User: Here is an 80-residue minibinder designed against a putative endonuclease from Bacteroidota.

Target: MSQYNFFTYILTNYNKTVLYTGVTNDLNQRLYEHYFGVAQGESFTSKYKCYYLIWFERHQFINHAIEREKEIKGWTREKKVKLIEQENPNWDFLNKEIMEWPPIFTD

Starting design: MLEELKSVLAEMKRQFAIAKQSEDPGERARIFRKLIDLADKFRALLEALKKQGMAEKVRPVEDEFDRLMNEILDFEMSLQ

Structure prediction before any mutation:
Amino acid sequence: MSQYNFFTYILTNYNKTVLYTGVTNDLNQRLYEHYFGVAQGESFTSKYKCYYLIWFERHQFINHAIEREKEIKGWTREKKVKLIEQENPNWDFLNKEIMEWPPIFTD
Amino acid sequence: MLEELKSVLAEMKRQFAIAKQSEDPGERARIFRKLIDLADKFRALLEALKKQGMAEKVRPVEDEFDRLMNEILDFEMSLQ
Repeated sequence: MSQYNFFTYILTNYNKTVLYTGVTNDLNQRLYEHYFGVAQGESFTSKYKCYYLIWFERHQFINHAIEREKEIKGWTREKKVKLIEQENPNWDFLNKEIMEWPPIFTD
Repeated sequence: MLEELKSVLAEMKRQFAIAKQSEDPGERARIFRKLIDLADKFRALLEALKKQGMAEKVRPVEDEFDRLMNEILDFEMSLQ
């Protein structure tokens, strides 16, 4: 048993038309996975490039983070927007607070 | 146009269900391309309906679309 660091988070694309909700035990790693996981060719990840972080919330317990993710995924768009704007009213991309931005290949 | 909007979403759901059950990467790729086209059509219809003052009527369908987009992105990421 180590750290109790779990995150529920919301990503968007550059034009802010898609809102993606996820959960992770390592937000830094997960953001790199979203960025480098963009598929080539004609795919949804290639089309939308939904890797810009706009909201996140830390949870001590994994089940709380998962329950929060499921709750947010079920919300209307309007309710998600209200949550985001409460803490991030300018819709700033928060990636550089969590990771090196723009990412560089360090593998 | 509202019925067409709902019809496009229903077709997206049907195609995504096929993709989730498929074990053929080529079939999945073809379905994802179709889903992109359907999503583009959905957004065009949605925008047109909003310009006609129907924003409140389309909101439930738009919310369903947003959730479906999340599911499709989740699924495609899981394949990598």

How does it sit on the target?

Reply: It docks through its second and third helices. Binder L35, I36, M69, I72 and L73 gather around target F44, and binder E76 hydrogen-bonds to the backbone of target F44 and T45. Helix 2 also meets target E42, K47 and Y48, while helix 3 crosses the target strand from L19 to T21 and reaches K73 and R77. All structures and binding effects discussed here are computed, not measured. Each mutant is compared with the template, the best design so far.

User: What does I36F do in helix 2?

Reply: Predicted binding is reduced. The isoleucine rests against target S43, F44 and K47. The ring trades S43 for Y48, and binder D40 loses its salt bridge to target K47, although binder E76 gains a hydrogen bond to target S43. The extra bulk may disturb the neighbouring charge pair.

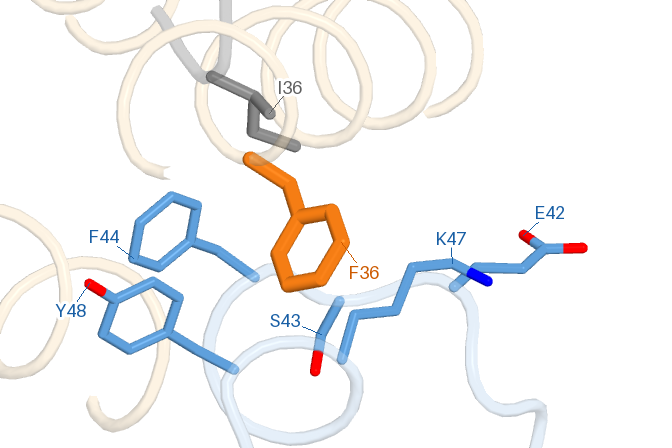
I36F, with the old side chain gray, the new one orange, and target E42, S43, F44, K47 and Y48 blue. The close-ups each come from a single predicted structure, whose polar contacts are dashed; some don't hold up in repeat predictions, and the text doesn't count them.

User: And E76N, in helix 3?

Reply: It comes out far behind in the prediction, with no reliable placement on the target. The glutamate meets target F44 and T45 where a helix begins, and exposed backbone NH groups at such sites generally welcome negative charge. Asparagine, shorter and neutral, probably cannot fill that role.

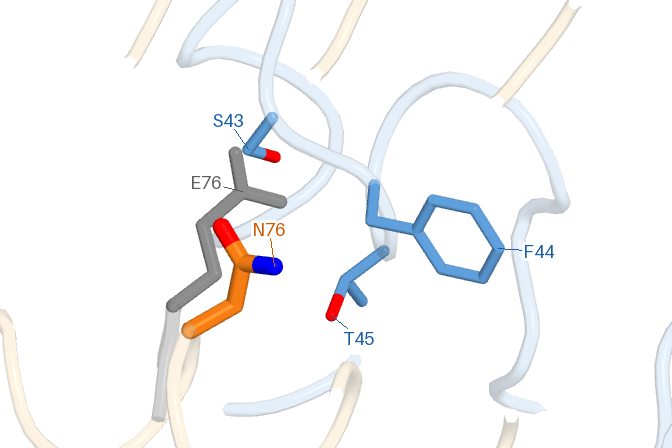
E76N beside target S43, F44 and T45.

User: What about R33M together with E76L?

Reply: This mutant is a much poorer predicted binder, and its docking is uncertain. Methionine cannot reproduce the salt bridge from binder R33 to target E42, nor can leucine's side chain hydrogen-bond to the target backbone. Their separate costs are unknown.

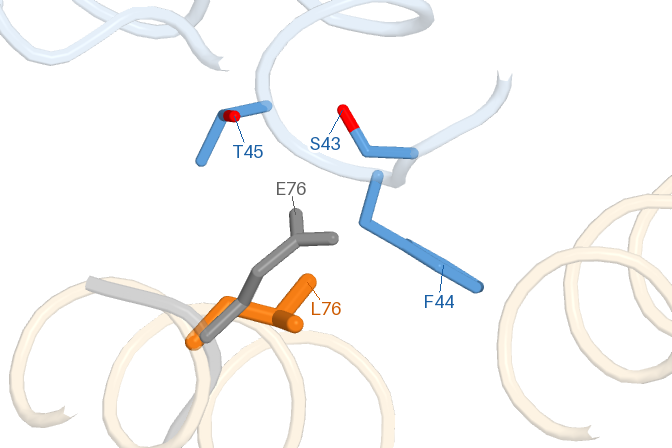
E76L, with the mutant laid onto the earlier design's pose, near target S43, F44 and T45.

User: How do R67H and N70Q fare together in helix 3?

Reply: The modelled interface improves, and this mutant becomes the template. Binder R67 leans on target G74, whereas histidine hydrogen-bonds to the backbone of target W75. Binder Q70 keeps the asparagine's backbone bond to target T21, gives up the one to L19, and lies against Y20, T21 and K73. Some outlying contacts go, including the salt bridge from binder R59 to target E78. Either mutation, or both, could supply the gain.

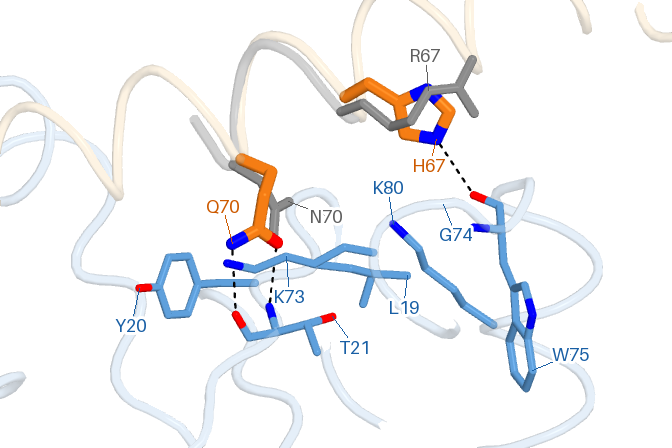
N70Q and R67H among target L19, Y20, T21, K73, G74 and W75.

User: What happens with Q70Y?

Reply: Predicted binding is sharply reduced, and no dependable arrangement emerges. A rigid aromatic ring probably fits poorly where the slender glutamine reaches the backbone of target T21.

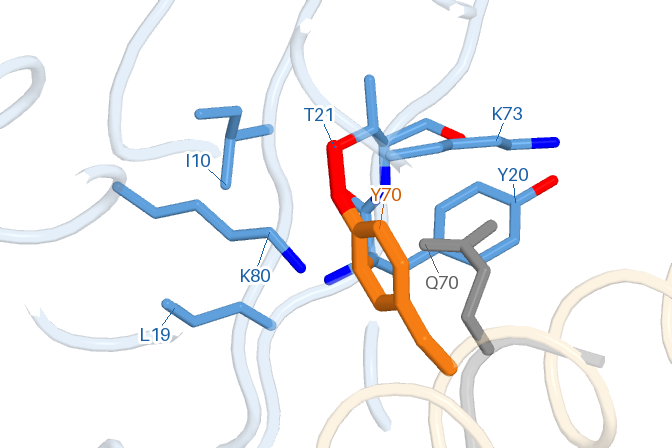
Q70Y with target L19, Y20, T21 and K73.

User: How about E76Q?

Reply: The mutant falls far behind in the prediction and cannot be placed with confidence. Glutamine has nearly the shape of glutamate and can still hydrogen-bond, which suggests that the negative charge itself matters beside the backbone of target F44 and T45.

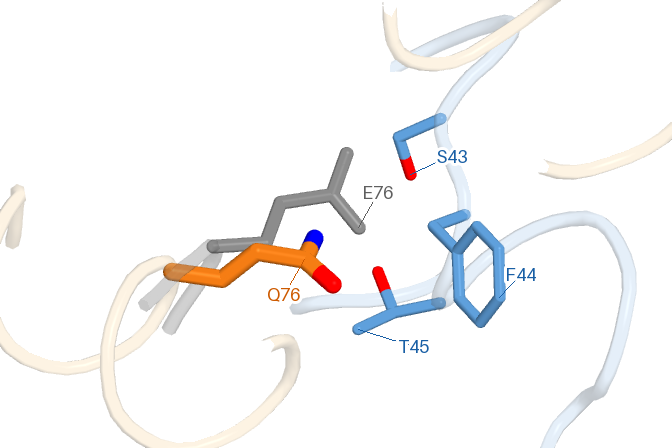
E76Q, with the mutant overlaid on the earlier design's pose, beside target S43, F44 and T45.

User: What does E62W do, earlier in helix 3?

Reply: Predicted binding is improved, so W62 joins the template. The glutamate's salt bridge to target R77 gives way to an indole that lies against that arginine and hydrogen-bonds to the backbone of target T17. Aromatic faces pair well with arginine, which may explain the gain. Binder A39 also meets target Y48, binder R43 touches target N15, and binder R59 regains its salt bridge to target E78.

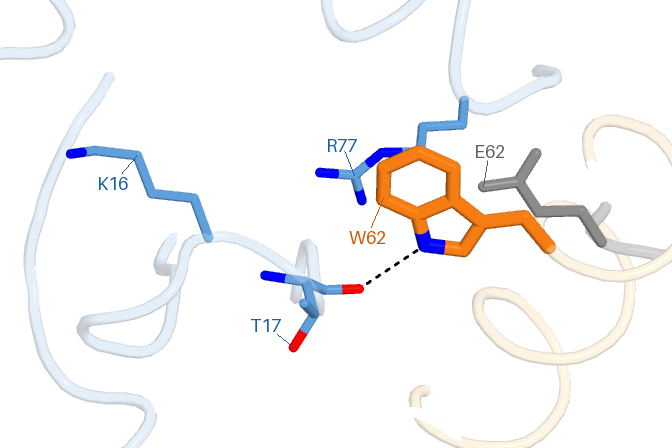
E62W near target K16, T17 and R77.

User: And Q70A?

Reply: The modelled interface deteriorates greatly. Alanine only grazes target L19 and Y20, losing the glutamine's contact with target K73 and its bond to the T21 backbone. Binder W62 and D66 also lose their bonds to the backbone of target T17 and L19. This position seems to need both reach and a polar tip.

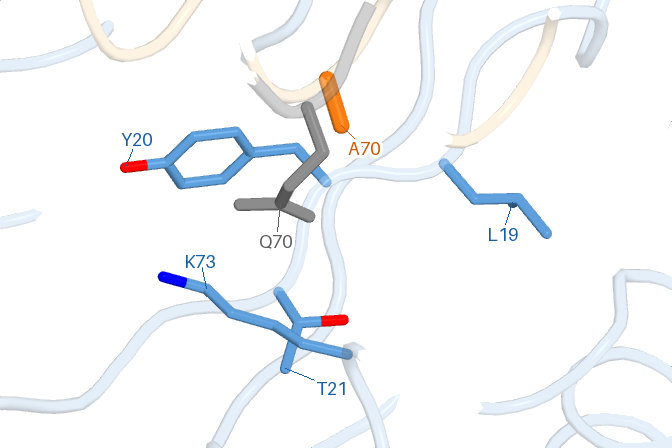
Q70A alongside target L19, Y20, T21 and K73.

User: What is the effect of M69L, also in helix 3?

Reply: It gives a poorer predicted binder. Methionine touches target V18, F44 and Y48, while leucine keeps V18 and F44 but misses Y48. The backbone bonds made by binder W62 and D66 vanish here too. Leucine is similarly hydrophobic, so its shorter, branched shape is the likely cause.

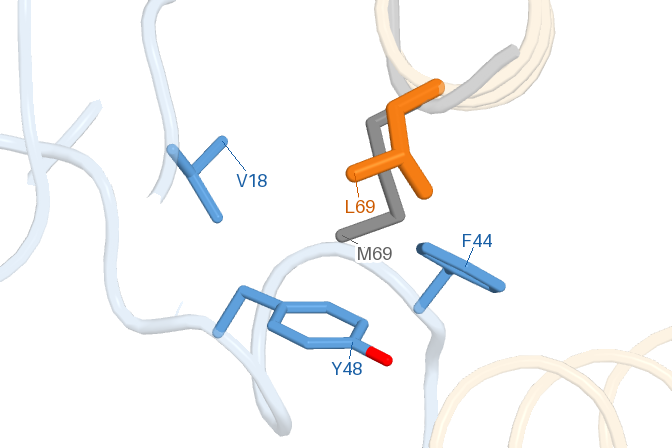
M69L with target V18, F44 and Y48.

User: How does D66T do, a turn away on that helix?

Reply: Predicted binding is greatly reduced. The aspartate forms a salt bridge with target R77 and a hydrogen bond to the backbone of target L19, whereas threonine holds no consistent contact. A neutral, branched side chain apparently cannot tie those parts of the target together.

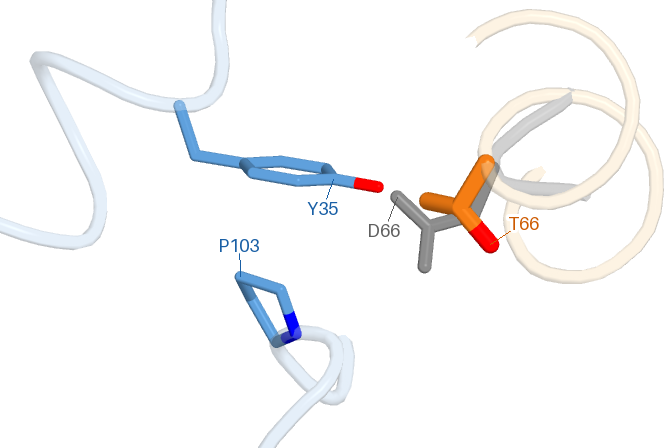
D66T, with the old binder laid onto the new pose, and target Y35 and P103.

User: What about E76Y?

Reply: It comes out far behind in the prediction, without a trustworthy docking position. Tyrosine removes the carboxylate that bonds to target F44 and T45 and adds a large ring. Losing the charge may be enough to explain this, as E76Q suggests.

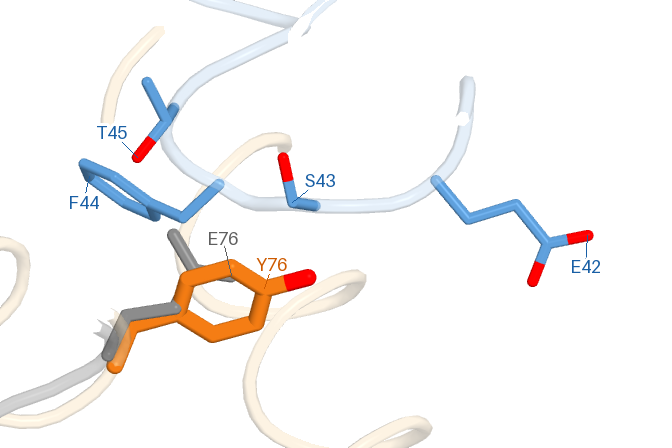
E76Y, with the mutant superposed on the earlier design's pose, near target E42, S43, F44 and T45.

User: And A39D, in helix 2?

Reply: This mutant comes out ahead in the prediction and becomes the template. Alanine touches only target Y48. Aspartate sits against target F44 and Y48, hydrogen-bonds to Y48 and forms a salt bridge with K47, so it plausibly suits both the hydroxyl and the positive charge there. Nearby, binder F32 meets target F44, binder D40 pairs with target K47, and binder R43 bonds to target Y48. The gain comes even though binder W62 and D66 lose their bonds to the target backbone.

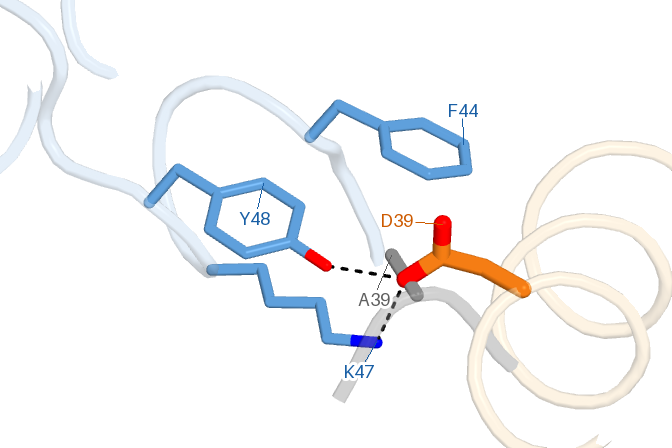
A39D beside target F44, K47 and Y48.

User: What does D63A do in helix 3?

Reply: The modelled interface deteriorates. The aspartate rests on target T76 and hydrogen-bonds to the backbone of target R77, while alanine makes no lasting contact. Binder H67 also loses its bonds to the backbone of target K73 and W75, so binder D63 may help hold this stretch of helix in register.

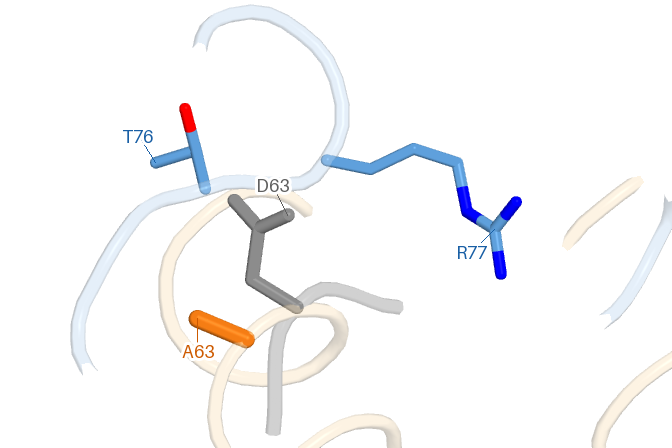
D63A next to target T76 and R77.

User: How does M69Y compare with the template?

Reply: Predicted binding is reduced. In this template, methionine touches only target F44. Tyrosine also reaches target V18, T45, Y48 and C50 and bonds to the T45 backbone. However, binder F32 leaves target F44, and binder R43 loses its bond to target Y48 and sits near the like charge of target K47. The ring seems to make its contacts at its neighbours' expense.

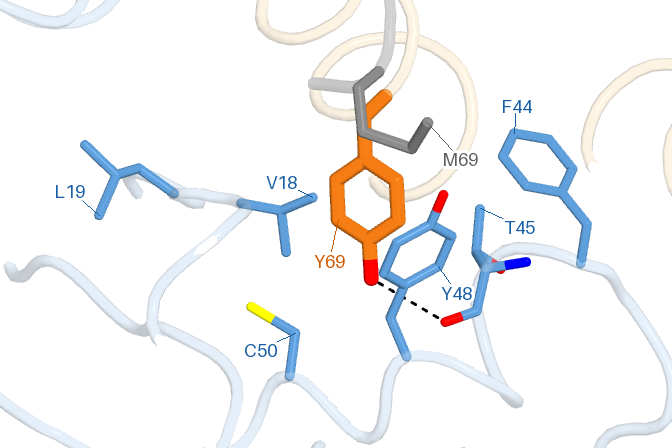
M69Y among target V18, F44, T45, Y48 and C50.

User: What about D63L combined with Q70F?

Reply: The pair makes a far poorer predicted binder, whose position on the target is unresolved. Neither new side chain can form the hydrogen bonds that binder D63 and Q70 make to the backbone of target R77 and T21. That fits the earlier single mutations at both positions, but the loss cannot be divided between them.

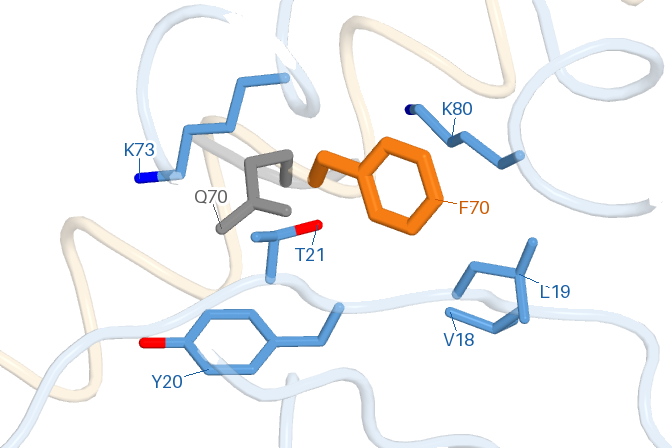
Q70F with target L19, Y20, T21 and K73.

User: And D39V?

Reply: Predicted binding is strongly reduced. Valine still touches target F44 and Y48, but offers neither the salt bridge to K47 nor the hydrogen bond to Y48. Binder D40 loses its pairing with target K47 as well. The aspartate's value therefore appears to lie in its polar chemistry more than in filling space.

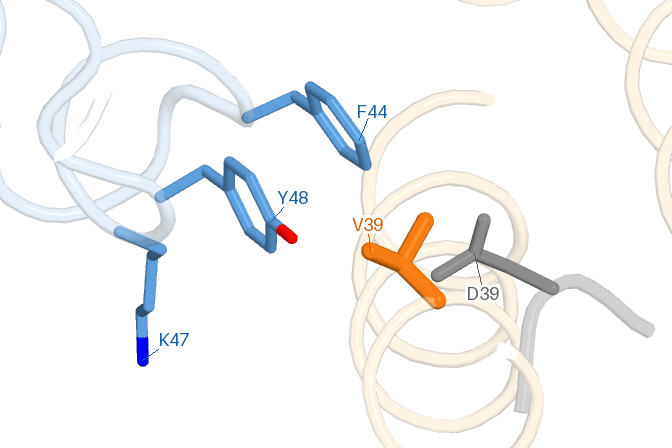
D39V near target F44, K47 and Y48.

User: What happens with I72F and E76D together in helix 3?

Reply: The modelled interface deteriorates severely. Binder F72 touches target F44 just as isoleucine does. Binder D76 keeps hydrogen bonds to target T45, but loses the bond to the F44 backbone and the close fit along S43 to T45. Binder D39 also loses its salt bridge to target K47. Aspartate may be too short despite its charge, though the larger ring could contribute too.

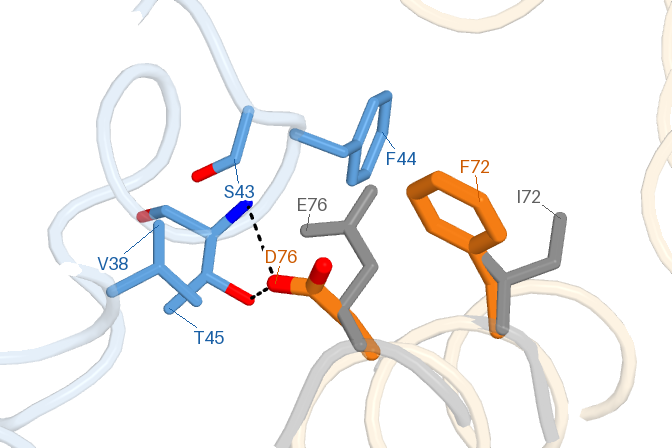
E76D and I72F with target V38, S43, F44 and T45.

User: Which design is best overall, and what does this target want from a binder?

Reply: The best carries A39D, E62W, R67H and N70Q. It is a far better predicted binder than the starting design, and its interface is modelled with confidence.

Final design: MLEELKSVLAEMKRQFAIAKQSEDPGERARIFRKLIDLDDKFRALLEALKKQGMAEKVRPVWDEFDHLMQEILDFEMSLQ

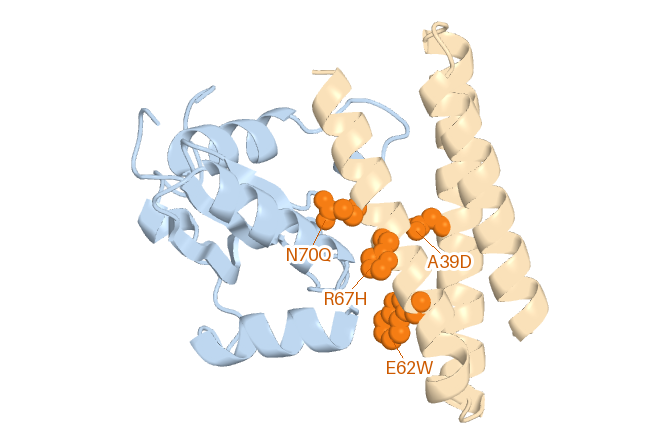
The final complex, with the target pale blue, the binder pale orange, and side chains that differ from the start as orange spheres.

The predictions favor a hydrophobic cradle around target F44, built from binder F32, L35, I36, M69, I72 and L73. Shape appears to matter there: isoleucine is preferred to phenylalanine at 36, and flexible methionine to leucine or tyrosine at 69.

Around that cradle, they favor well-placed polar groups. Binder position 76 calls for glutamate against the backbone of target F44 and T45, position 70 for an amide reaching target T21, and position 39 for aspartate facing target K47 and Y48. Near target R77, the preferred binder residues are aspartates at 63 and 66 and tryptophan at 62. The benefit of binder H67 is seen only together with Q70.

The changes to avoid, by these predictions, are removing the negative charge at binder 39, 63, 66 or 76, placing a tiny or aromatic side chain at 70, and adding aromatic bulk at 36 or 69, even when it touches more of the target.